Client: How does an antibody grip a surface that mixes small nonpolar patches with many charges? My target is a putative bacterial pterin-4-alpha-carbinolamine dehydratase, and the site spans helices, a strand and an acidic tail.

Target: MVGRRGQEGAMAADEDTIEPPHGWELTGDRLHRELEFADFTEAFAFMTRVAAEAERMDHHPDWSNSYNTVTIDLVSHDAGGLTSRDQALAEAINSLVDAPDDV

Starting Fv: VH: QVQLQESGPGLVKPSETLSVTCTVSGGESEGYRIRDGWIRQPPGKGLEWIGSIHDSGYTNYNPSLKSRVTISVDTSKNQFSLKLSSVTAADTAVYYCARRERTITSKRKLTLKPPKQHWGQGTLVTVSS VL: DIQMTQSPSTLSASVGDSVTITCRASQSVLLSLAWYQQKPGKAPKLLIYKASNLQSGVPSRFSGSGSGTEFTLTISSLQPDDFATYYCQQGLLYPRTFGQGTKLEIK

Predicted starting complex, target first:
Amino acid sequence: MVGRRGQEGAMAADEDTIEPPHGWELTGDRLHRELEFADFTEAFAFMTRVAAEAERMDHHPDWSNSYNTVTIDLVSHDAGGLTSRDQALAEAINSLVDAPDDV
Amino acid sequence: QVQLQESGPGLVKPSETLSVTCTVSGGESEGYRIRDGWIRQPPGKGLEWIGSIHDSGYTNYNPSLKSRVTISVDTSKNQFSLKLSSVTAADTAVYYCARRERTITSKRKLTLKPPKQHWGQGTLVTVSS
Amino acid sequence: DIQMTQSPSTLSASVGDSVTITCRASQSVLLSLAWYQQKPGKAPKLLIYKASNLQSGVPSRFSGSGSGTEFTLTISSLQPDDFATYYCQQGLLYPRTFGQGTKLEIK
Repeated sequence: MVGRRGQEGAMAADEDTIEPPHGWELTGDRLHRELEFADFTEAFAFMTRVAAEAERMDHHPDWSNSYNTVTIDLVSHDAGGLTSRDQALAEAINSLVDAPDDV
Repeated sequence: QVQLQESGPGLVKPSETLSVTCTVSGGESEGYRIRDGWIRQPPGKGLEWIGSIHDSGYTNYNPSLKSRVTISVDTSKNQFSLKLSSVTAADTAVYYCARRERTITSKRKLTLKPPKQHWGQGTLVTVSS
Repeated sequence: DIQMTQSPSTLSASVGDSVTITCRASQSVLLSLAWYQQKPGKAPKLLIYKASNLQSGVPSRFSGSGSGTEFTLTISSLQPDDFATYYCQQGLLYPRTFGQGTKLEIK
């Protein structure tokens, strides 16, 4: 069952102030975050985990990787700005920043 | 030192809801990110991951159990719980709770310190008429 | 789901032997592989995390290696306390998945 993106965007647009999730910066019409990992393998494992969540949510980041650094921008291109889907993906990403190798 | 203990009814009838609660005590470790999870093991068989809940409230469930499983937290009691609906004999298992803790780092830099992992002793839940 | 296959399923050895248990993933898990030891009636105990890192308090005769799809746990100079069941677990993607286990028995 797939919800409509337009309805989520309308709810986000009605807010006086949008508080970015912890660790994220509101930069223009985007949520922005930079992360530095111990090495490339950790950065790539993180990106692999994010890719899986993004595909499940059908909402994908604009991002890049340089060695141990991952730069992430979240925006809803079809809405021309932020929606609740961007906030949901930001929260999913936050839970993955500390993702354990187990349990 | 963090200690985990499972509790709940050891016998559940088919089609009913299995419920297990994990009580966490000790180790008032502020400054940690926490992920709590459930793992089960049918008698004589291997381990199966059920799901987990992050301290932000974000959950992940095993797709094989997805529609039947709910993990919840009661922070006032230092507890987290598993509910598994519509059980059958195949759900008979030892149920383990586990907690993983990681040091909070800056918003940008992530720690490389080894994670702390704690397990309960497990509790057998039998599904039988 | 990422399937984890261990071999052998049962391994017989004597005190003092060195043994190797292998774990194969159906797709790359990078370095996100843990090894657990479990004794009857007890919860699993984490031995190795991220393929090769020894957990605090685990004897140095345990070691892990590998990456991607192929991993090994080696136990050198077996002690009586080492006879147990061993599980690998991938931690890259959800759902977390375990190998079927390797029972290490005294010969």

Consultant: It has to cover nonpolar surface while giving buried charges a partner. Every structure and binding outcome here is a computed prediction, not a measurement. Numbering runs sequentially along each chain. Binder residues carry VH or VL, and unlabelled residues are the target's.

Client: Is VH His54 to Lys, in CDR-H2, a stronger or weaker binder than the starting design?

Consultant: Much weaker, by prediction. The histidine rests against Ser95, whereas the lysine forms a salt bridge with Asp101 in a different binding pose. That ion pair apparently cannot make up for leaving the original arrangement.

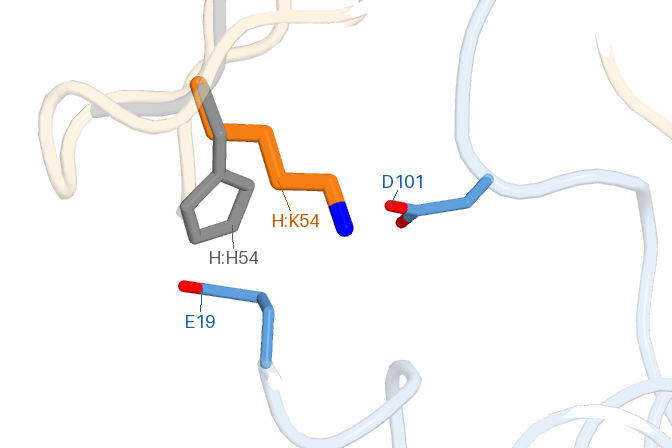
VH His54 to Lys near Glu19 and Asp101, with the old binder laid onto the new pose, the old side chain gray, the new one orange and target residues blue. Each close-up shows one of several predicted models, with close polar atoms joined by dashes; the text goes by what most predictions agree on, which may be fewer bonds.

Client: Say what VL Leu30 to Glu with VL Leu93 to Tyr does to the interaction.

Consultant: It loosens it greatly in the prediction. VL Leu30 in CDR-L1 covers Phe44 and Ala45, and VL Leu93 in CDR-L3 touches Thr48. The variant has no reliable pose. Charge or extra bulk could each disturb this helical patch, but their effects aren't separated.

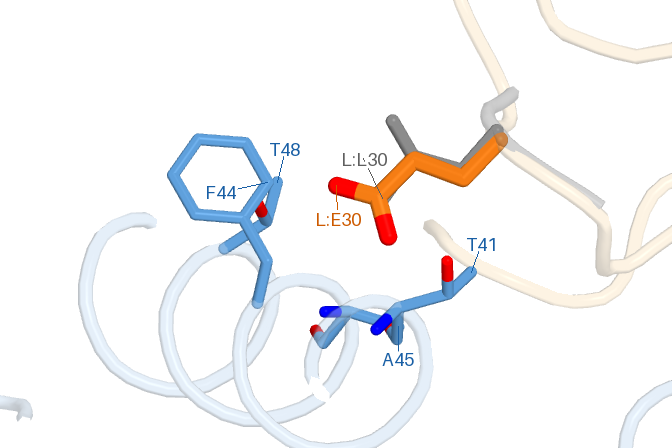
VL Leu30 to Glu, laid onto the earlier pose, with Thr41, Phe44, Ala45 and Thr48.

Client: Could VL Lys50 to Thr give a tighter hold?

Consultant: No, the predicted hold is looser. This CDR-L2 lysine makes a salt bridge with Glu42 and touches Asp101. Threonine hydrogen-bonds to Asp101 but gives up the bridge, and CDR-L3 loses contacts with Thr48 and Pro100. A long cation seems better suited to these acids.

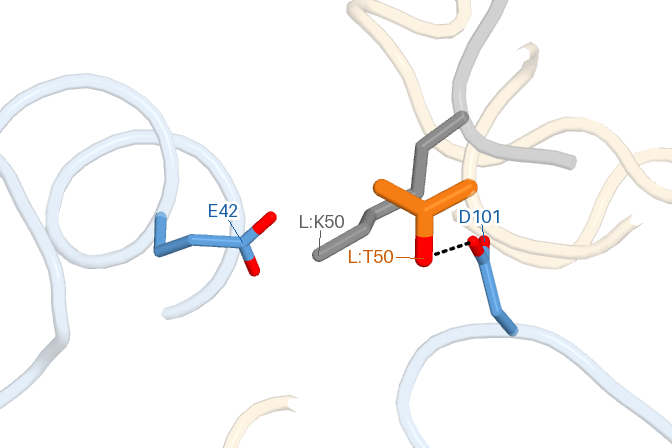
VL Lys50 to Thr with Glu42 and Asp101.

Client: Any binding penalty from VL Leu93 to Ala?

Consultant: Yes, a large predicted penalty. The leucine lies against Thr48, and with alanine the complex cannot be placed confidently. I infer that a methyl group is too small to maintain that contact or support the loop.

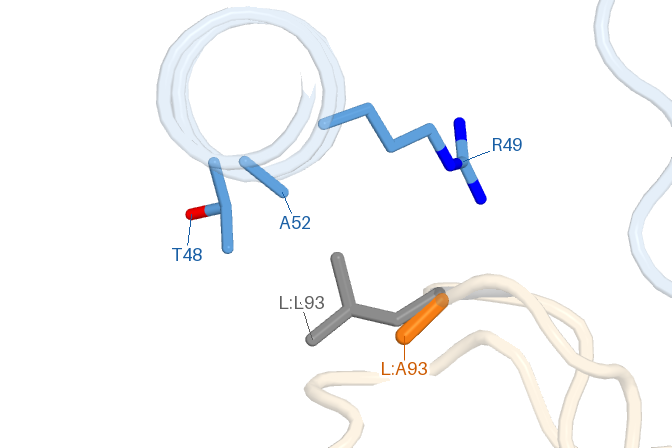
VL Leu93 to Ala, laid onto the earlier pose, with Thr48, Arg49 and Ala52.

Client: What verdict would you give VH Tyr58 to Phe?

Consultant: Neutral; predicted binding is about flat. This CDR-H2 tyrosine hydrogen-bonds to Glu53 and lies over Ala92 and Ser95. Phenylalanine loses the bond, keeps that packing and also touches Arg4, so the hydroxyl looks dispensable. The starting design remains the running best.

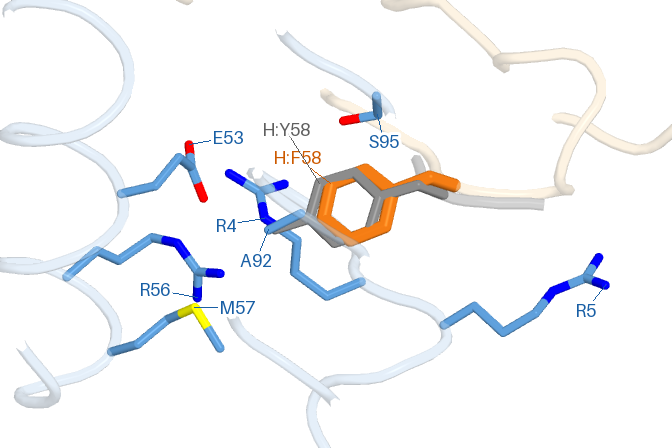
VH Tyr58 to Phe with Arg4, Glu53, Ala92 and Ser95.

Client: Sort VL Leu92 to Glu: stronger binder, weaker binder or no change.

Consultant: A much weaker binder, as modelled. This CDR-L3 leucine nestles among Ala45, Thr48 and Arg49, and its backbone hydrogen-bonds to Arg49. Glutamate trades all that for a salt bridge with Arg49, while CDR-L1 loses contacts with Thr41, Phe44 and Arg49. Nonpolar coverage appears to matter more here than pairing the charge.

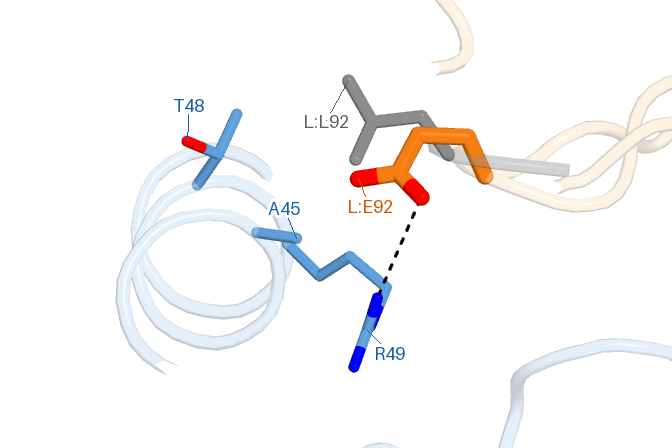
VL Leu92 to Glu with Ala45, Thr48 and Arg49.

Client: Which better describes VH Arg108 to His with VL Leu92 to Thr, stronger or weaker than the running best?

Consultant: Far weaker, the prediction says. VH Arg108 in CDR-H3 makes salt bridges with Glu34 and Glu36 and pairs with the Glu36 backbone. No dependable pose emerges after the edits. Histidine is shorter and mostly neutral, and threonine offers the helix less nonpolar surface, so either could be responsible.

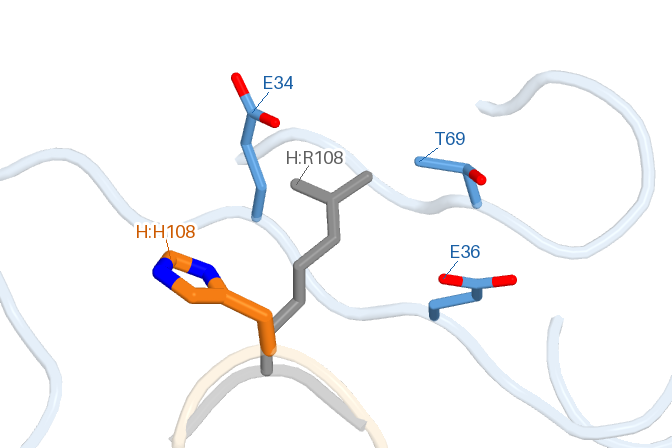
VH Arg108 to His with Glu34, Glu36 and Thr69.

Client: Tell me what VL Gln90 to Arg does to the interaction.

Consultant: It is predicted to loosen it sharply. This CDR-L3 glutamine has no steady target contact, yet arginine leaves the pose uncertain. Contacts don't explain it; perhaps the glutamine helps shape the loop.

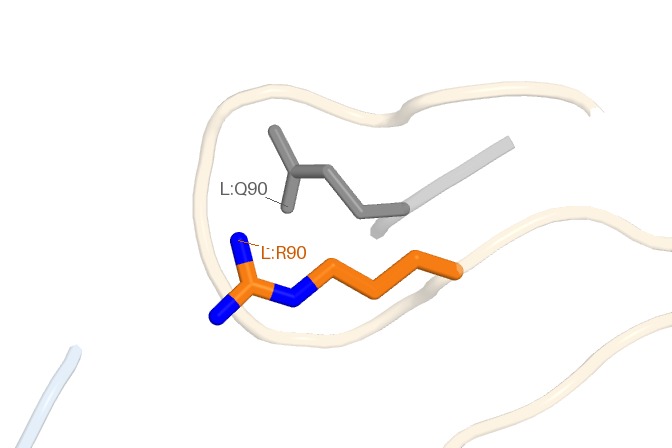
VL Gln90 to Arg, with no target residue close enough to draw.

Client: Could VL Ser32 to Arg with VL Leu92 to Phe tighten the hold?

Consultant: No, expect a far looser hold. VL Ser32 in CDR-L1 hydrogen-bonds to Arg49, which VL Leu92 also contacts, and the variant finds no trustworthy pose. Charge repulsion from the new arginine and crowding from the ring are both plausible, though neither is isolated.

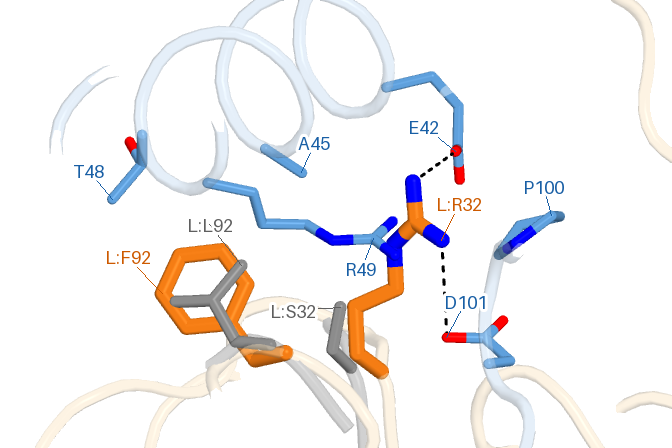
VL Ser32 to Arg and VL Leu92 to Phe with Ala45, Thr48, Arg49 and Asp101.

Client: Any penalty from VH Tyr58 to Phe together with VH Arg100 to Lys?

Consultant: Yes, a predicted penalty. The phenylalanine still covers Ala92 and Ser95. In CDR-H3, VH Arg100 hydrogen-bonds to the Asp98 backbone and forms a salt bridge with Asp102; lysine drops that hydrogen bond and bridges to Asp101 instead. Since the phenylalanine alone is neutral, suspicion falls on losing arginine's broader hydrogen-bonding group.

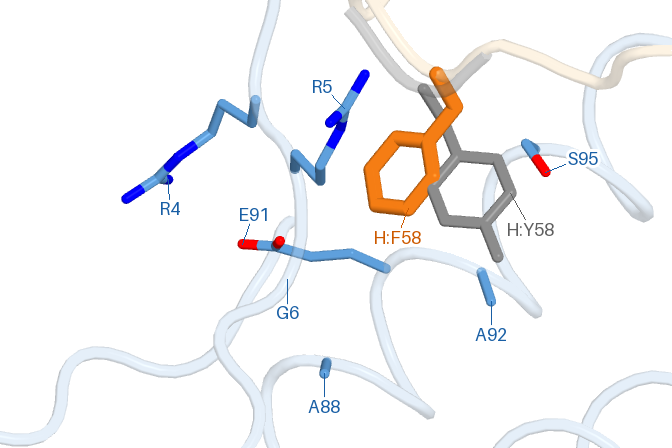
VH Tyr58 to Phe with Arg4, Glu91, Ala92 and Ser95.

Client: Your verdict on VH Glu101 to Asp?

Consultant: Favourable; predicted binding goes up. Neither side chain at this CDR-H3 position steadily touches the target, so direct contacts offer no explanation. The shorter acid might position the loop better. This edit is carried forward as the running best.

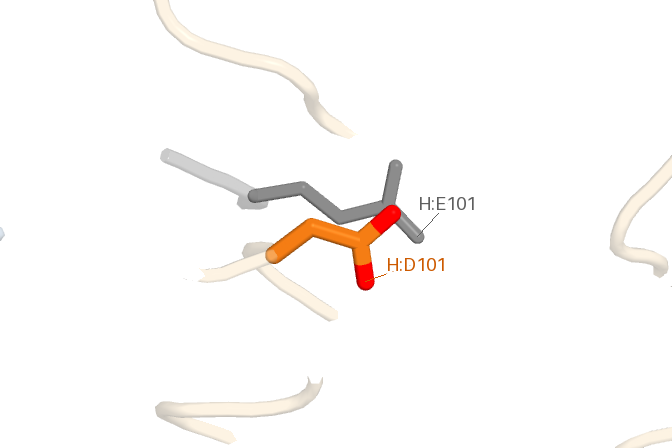
VH Glu101 to Asp, with no target residue close enough to draw.

Client: Which bin takes VH Tyr58 to Thr with VH Lys107 to Pro: stronger, weaker or unchanged?

Consultant: Weaker, by a wide predicted margin. In the running best, VH Tyr58 hydrogen-bonds to Glu53 and Arg56 while covering Ala92 and Ser95, and the CDR-H3 backbone at VH Lys107 bonds to the target's Arg33. The variant's pose is unresolved. Proline restricts the backbone and threonine removes the ring, but this pair cannot apportion the loss.

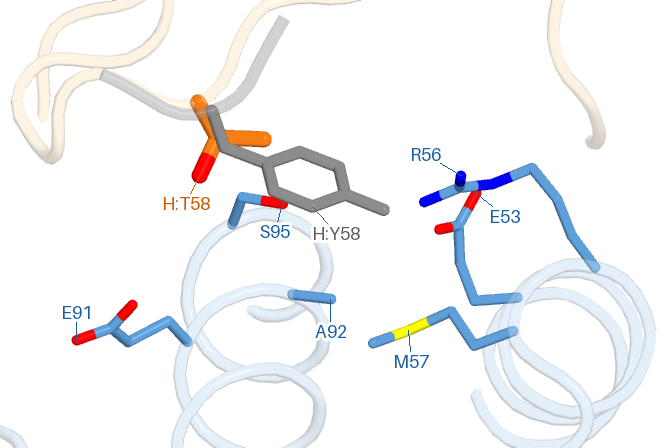
VH Tyr58 to Thr with Glu53, Arg56, Ala92 and Ser95.

Client: And VH Tyr58 to Thr alone, stronger or weaker than the running best?

Consultant: Much weaker in the model, again without a settled pose. This edit suffices for a large loss, which leaves the proline's effect unknown. A small polar side chain may be a poor cover for Ala92 and Ser95.

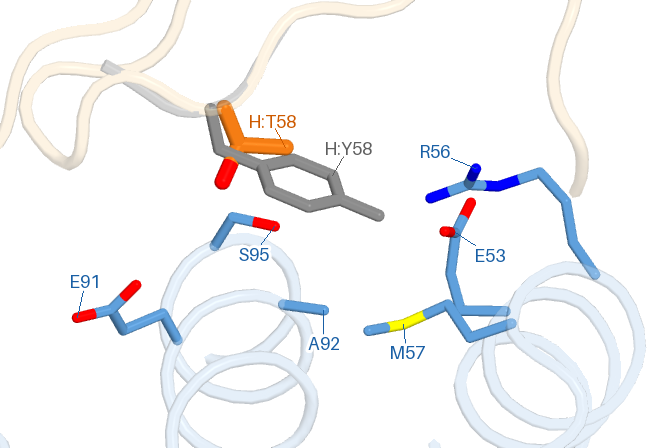
VH Tyr58 to Thr, laid onto the earlier pose, with Glu53, Arg56, Ala92 and Ser95.

Client: Say what VH Tyr58 to Lys with VL Ser32 to Asp does.

Consultant: It loosens the predicted interaction greatly, and the pose shifts. The lysine only grazes Ser95, giving up the tyrosine's bonds and packing. The aspartate replaces serine's hydrogen bond to Arg49 with a salt bridge, but sits near the like-charged Asp101. Either edit could contribute.

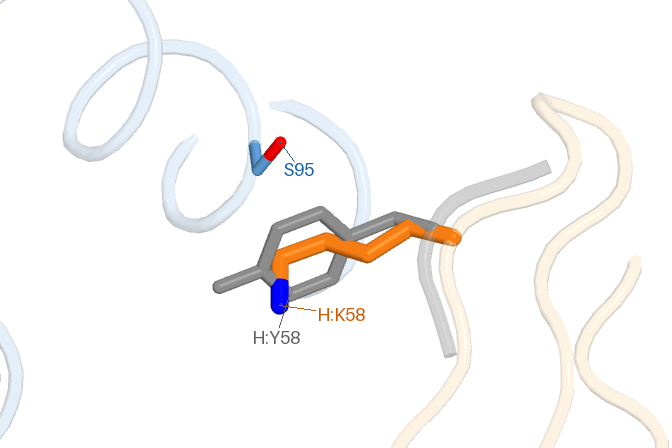
VH Tyr58 to Lys near Ser95, with the old binder laid onto the new pose.

Client: Could VH Ser52 to Tyr give a tighter hold?

Consultant: No, the modelled hold stays similar. This CDR-H2 serine just brushes Asp102. Tyrosine hydrogen-bonds to Ser95, but VH Arg35 loses its bond to that residue's backbone, and VH Lys66 comes near the like-charged Arg56. Gains and losses seem to cancel, and the edit isn't kept.

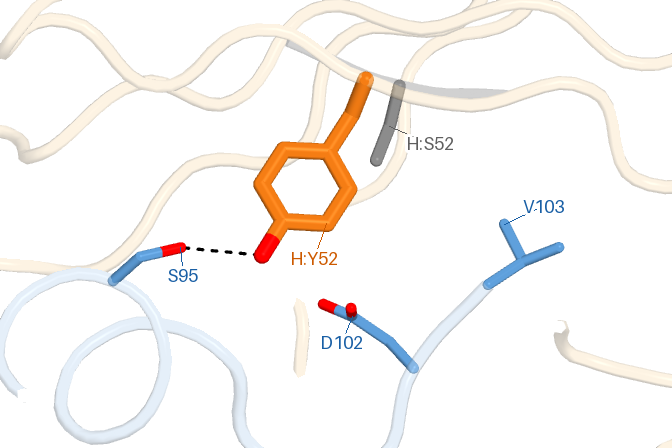
VH Ser52 to Tyr with Ser95, Asp102 and Val103.

Client: Any penalty from VH Arg33 to Thr with VL Gly91 to Thr?

Consultant: None; the prediction shows a bonus. VH Arg33 in CDR-H1 pairs with Asp98 in the starting design but has no steady contact in the running best, whereas threonine hydrogen-bonds to Asp98. VL Thr91 keeps glycine's backbone bond from CDR-L3 to Arg49. VH Arg100 and VH Arg102 gain salt bridges with Asp98 and Asp101, respectively, suggesting a better-seated tail. Neither edit earns sole credit, and both enter the running best.

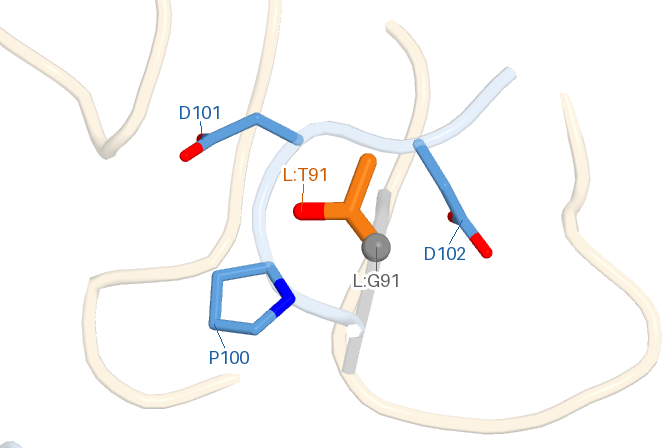
VL Gly91 to Thr with Pro100, Asp101 and Asp102.

Client: What's the verdict on VH Leu110 to Ala?

Consultant: Neutral; computed binding hardly moves. This CDR-H3 leucine touches Leu35, Phe37 and Val97. Alanine retains only Phe37 among them, but preserves the backbone pairing with Glu36, which may matter more than side-chain bulk. The running best stays.

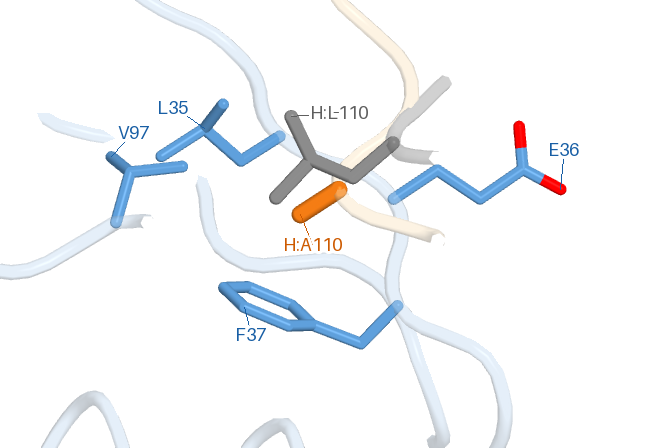
VH Leu110 to Ala with Leu35, Glu36, Phe37 and Val97.

Client: Sort VH Tyr58 to Val into stronger, weaker or no change.

Consultant: No real change is predicted, and the edit isn't kept. Valine touches only Ser95, losing Ala92 and the bonds to Glu53 and Arg56, so the ring isn't essential here. Its contrast with similarly shaped threonine might reflect a preference for nonpolar surface, but the two sit in different background designs.

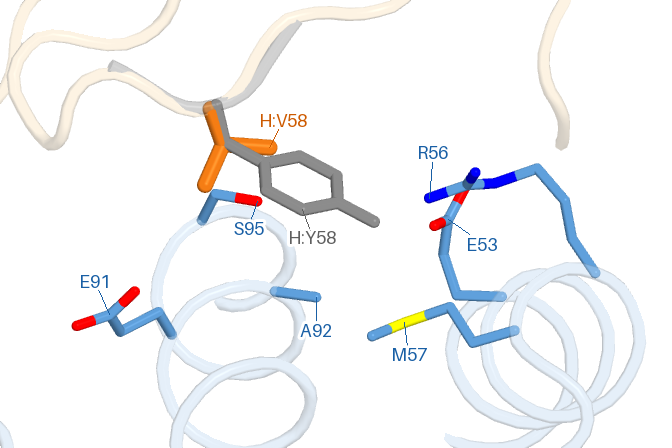
VH Tyr58 to Val with Glu53, Arg56, Ala92 and Ser95.

Client: Which design is best overall?

Consultant: The one combining VH Glu101 to Asp, VH Arg33 to Thr and VL Gly91 to Thr. Its modelled interface is confident and its predicted binding far better than the start's.

Final Fv: VH: QVQLQESGPGLVKPSETLSVTCTVSGGESEGYTIRDGWIRQPPGKGLEWIGSIHDSGYTNYNPSLKSRVTISVDTSKNQFSLKLSSVTAADTAVYYCARRDRTITSKRKLTLKPPKQHWGQGTLVTVSS VL: DIQMTQSPSTLSASVGDSVTITCRASQSVLLSLAWYQQKPGKAPKLLIYKASNLQSGVPSRFSGSGSGTEFTLTISSLQPDDFATYYCQQTLLYPRTFGQGTKLEIK

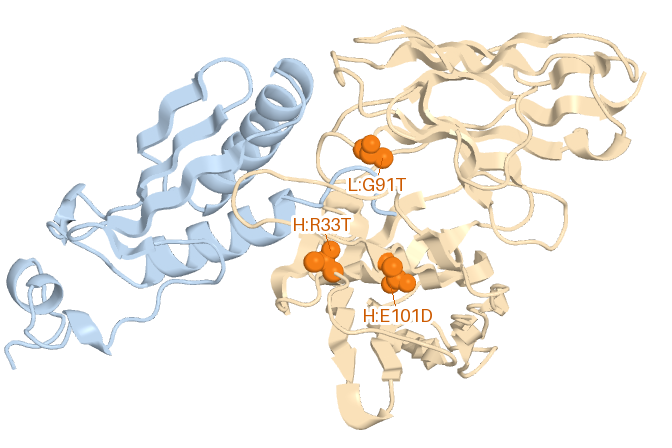
The final complex, with the target pale blue, the binder pale orange and side chains that differ from the start as orange spheres.

Client: So what does this target want from a binder?

Consultant: Along the helix from Phe44 to Arg49, the predictions favor leucines at VL 92 and 93 and, on evidence from paired edits only, VL Leu30 and a small neutral VL Ser32. VL Lys50 suits Glu42.

The acidic tail is met by VH Arg35, VH Arg100, VH Arg102 and VL Arg96, with VH Thr33 and VH His54 bonding to Asp98. Along the strand, CDR-H3 supplies backbone pairing and VH Arg108 meets Glu34, while VH 110 can be small. VH 58 accepts tyrosine, phenylalanine or valine in the backgrounds tried.

The predictions favor keeping VH Asp101 with the VH Thr33 and VL Thr91 pair, and VL Gln90 despite its lack of contact. They argue against threonine at VH 58, shrinking VL Leu93, and trading packing for a salt bridge at VH 54 or VL 92.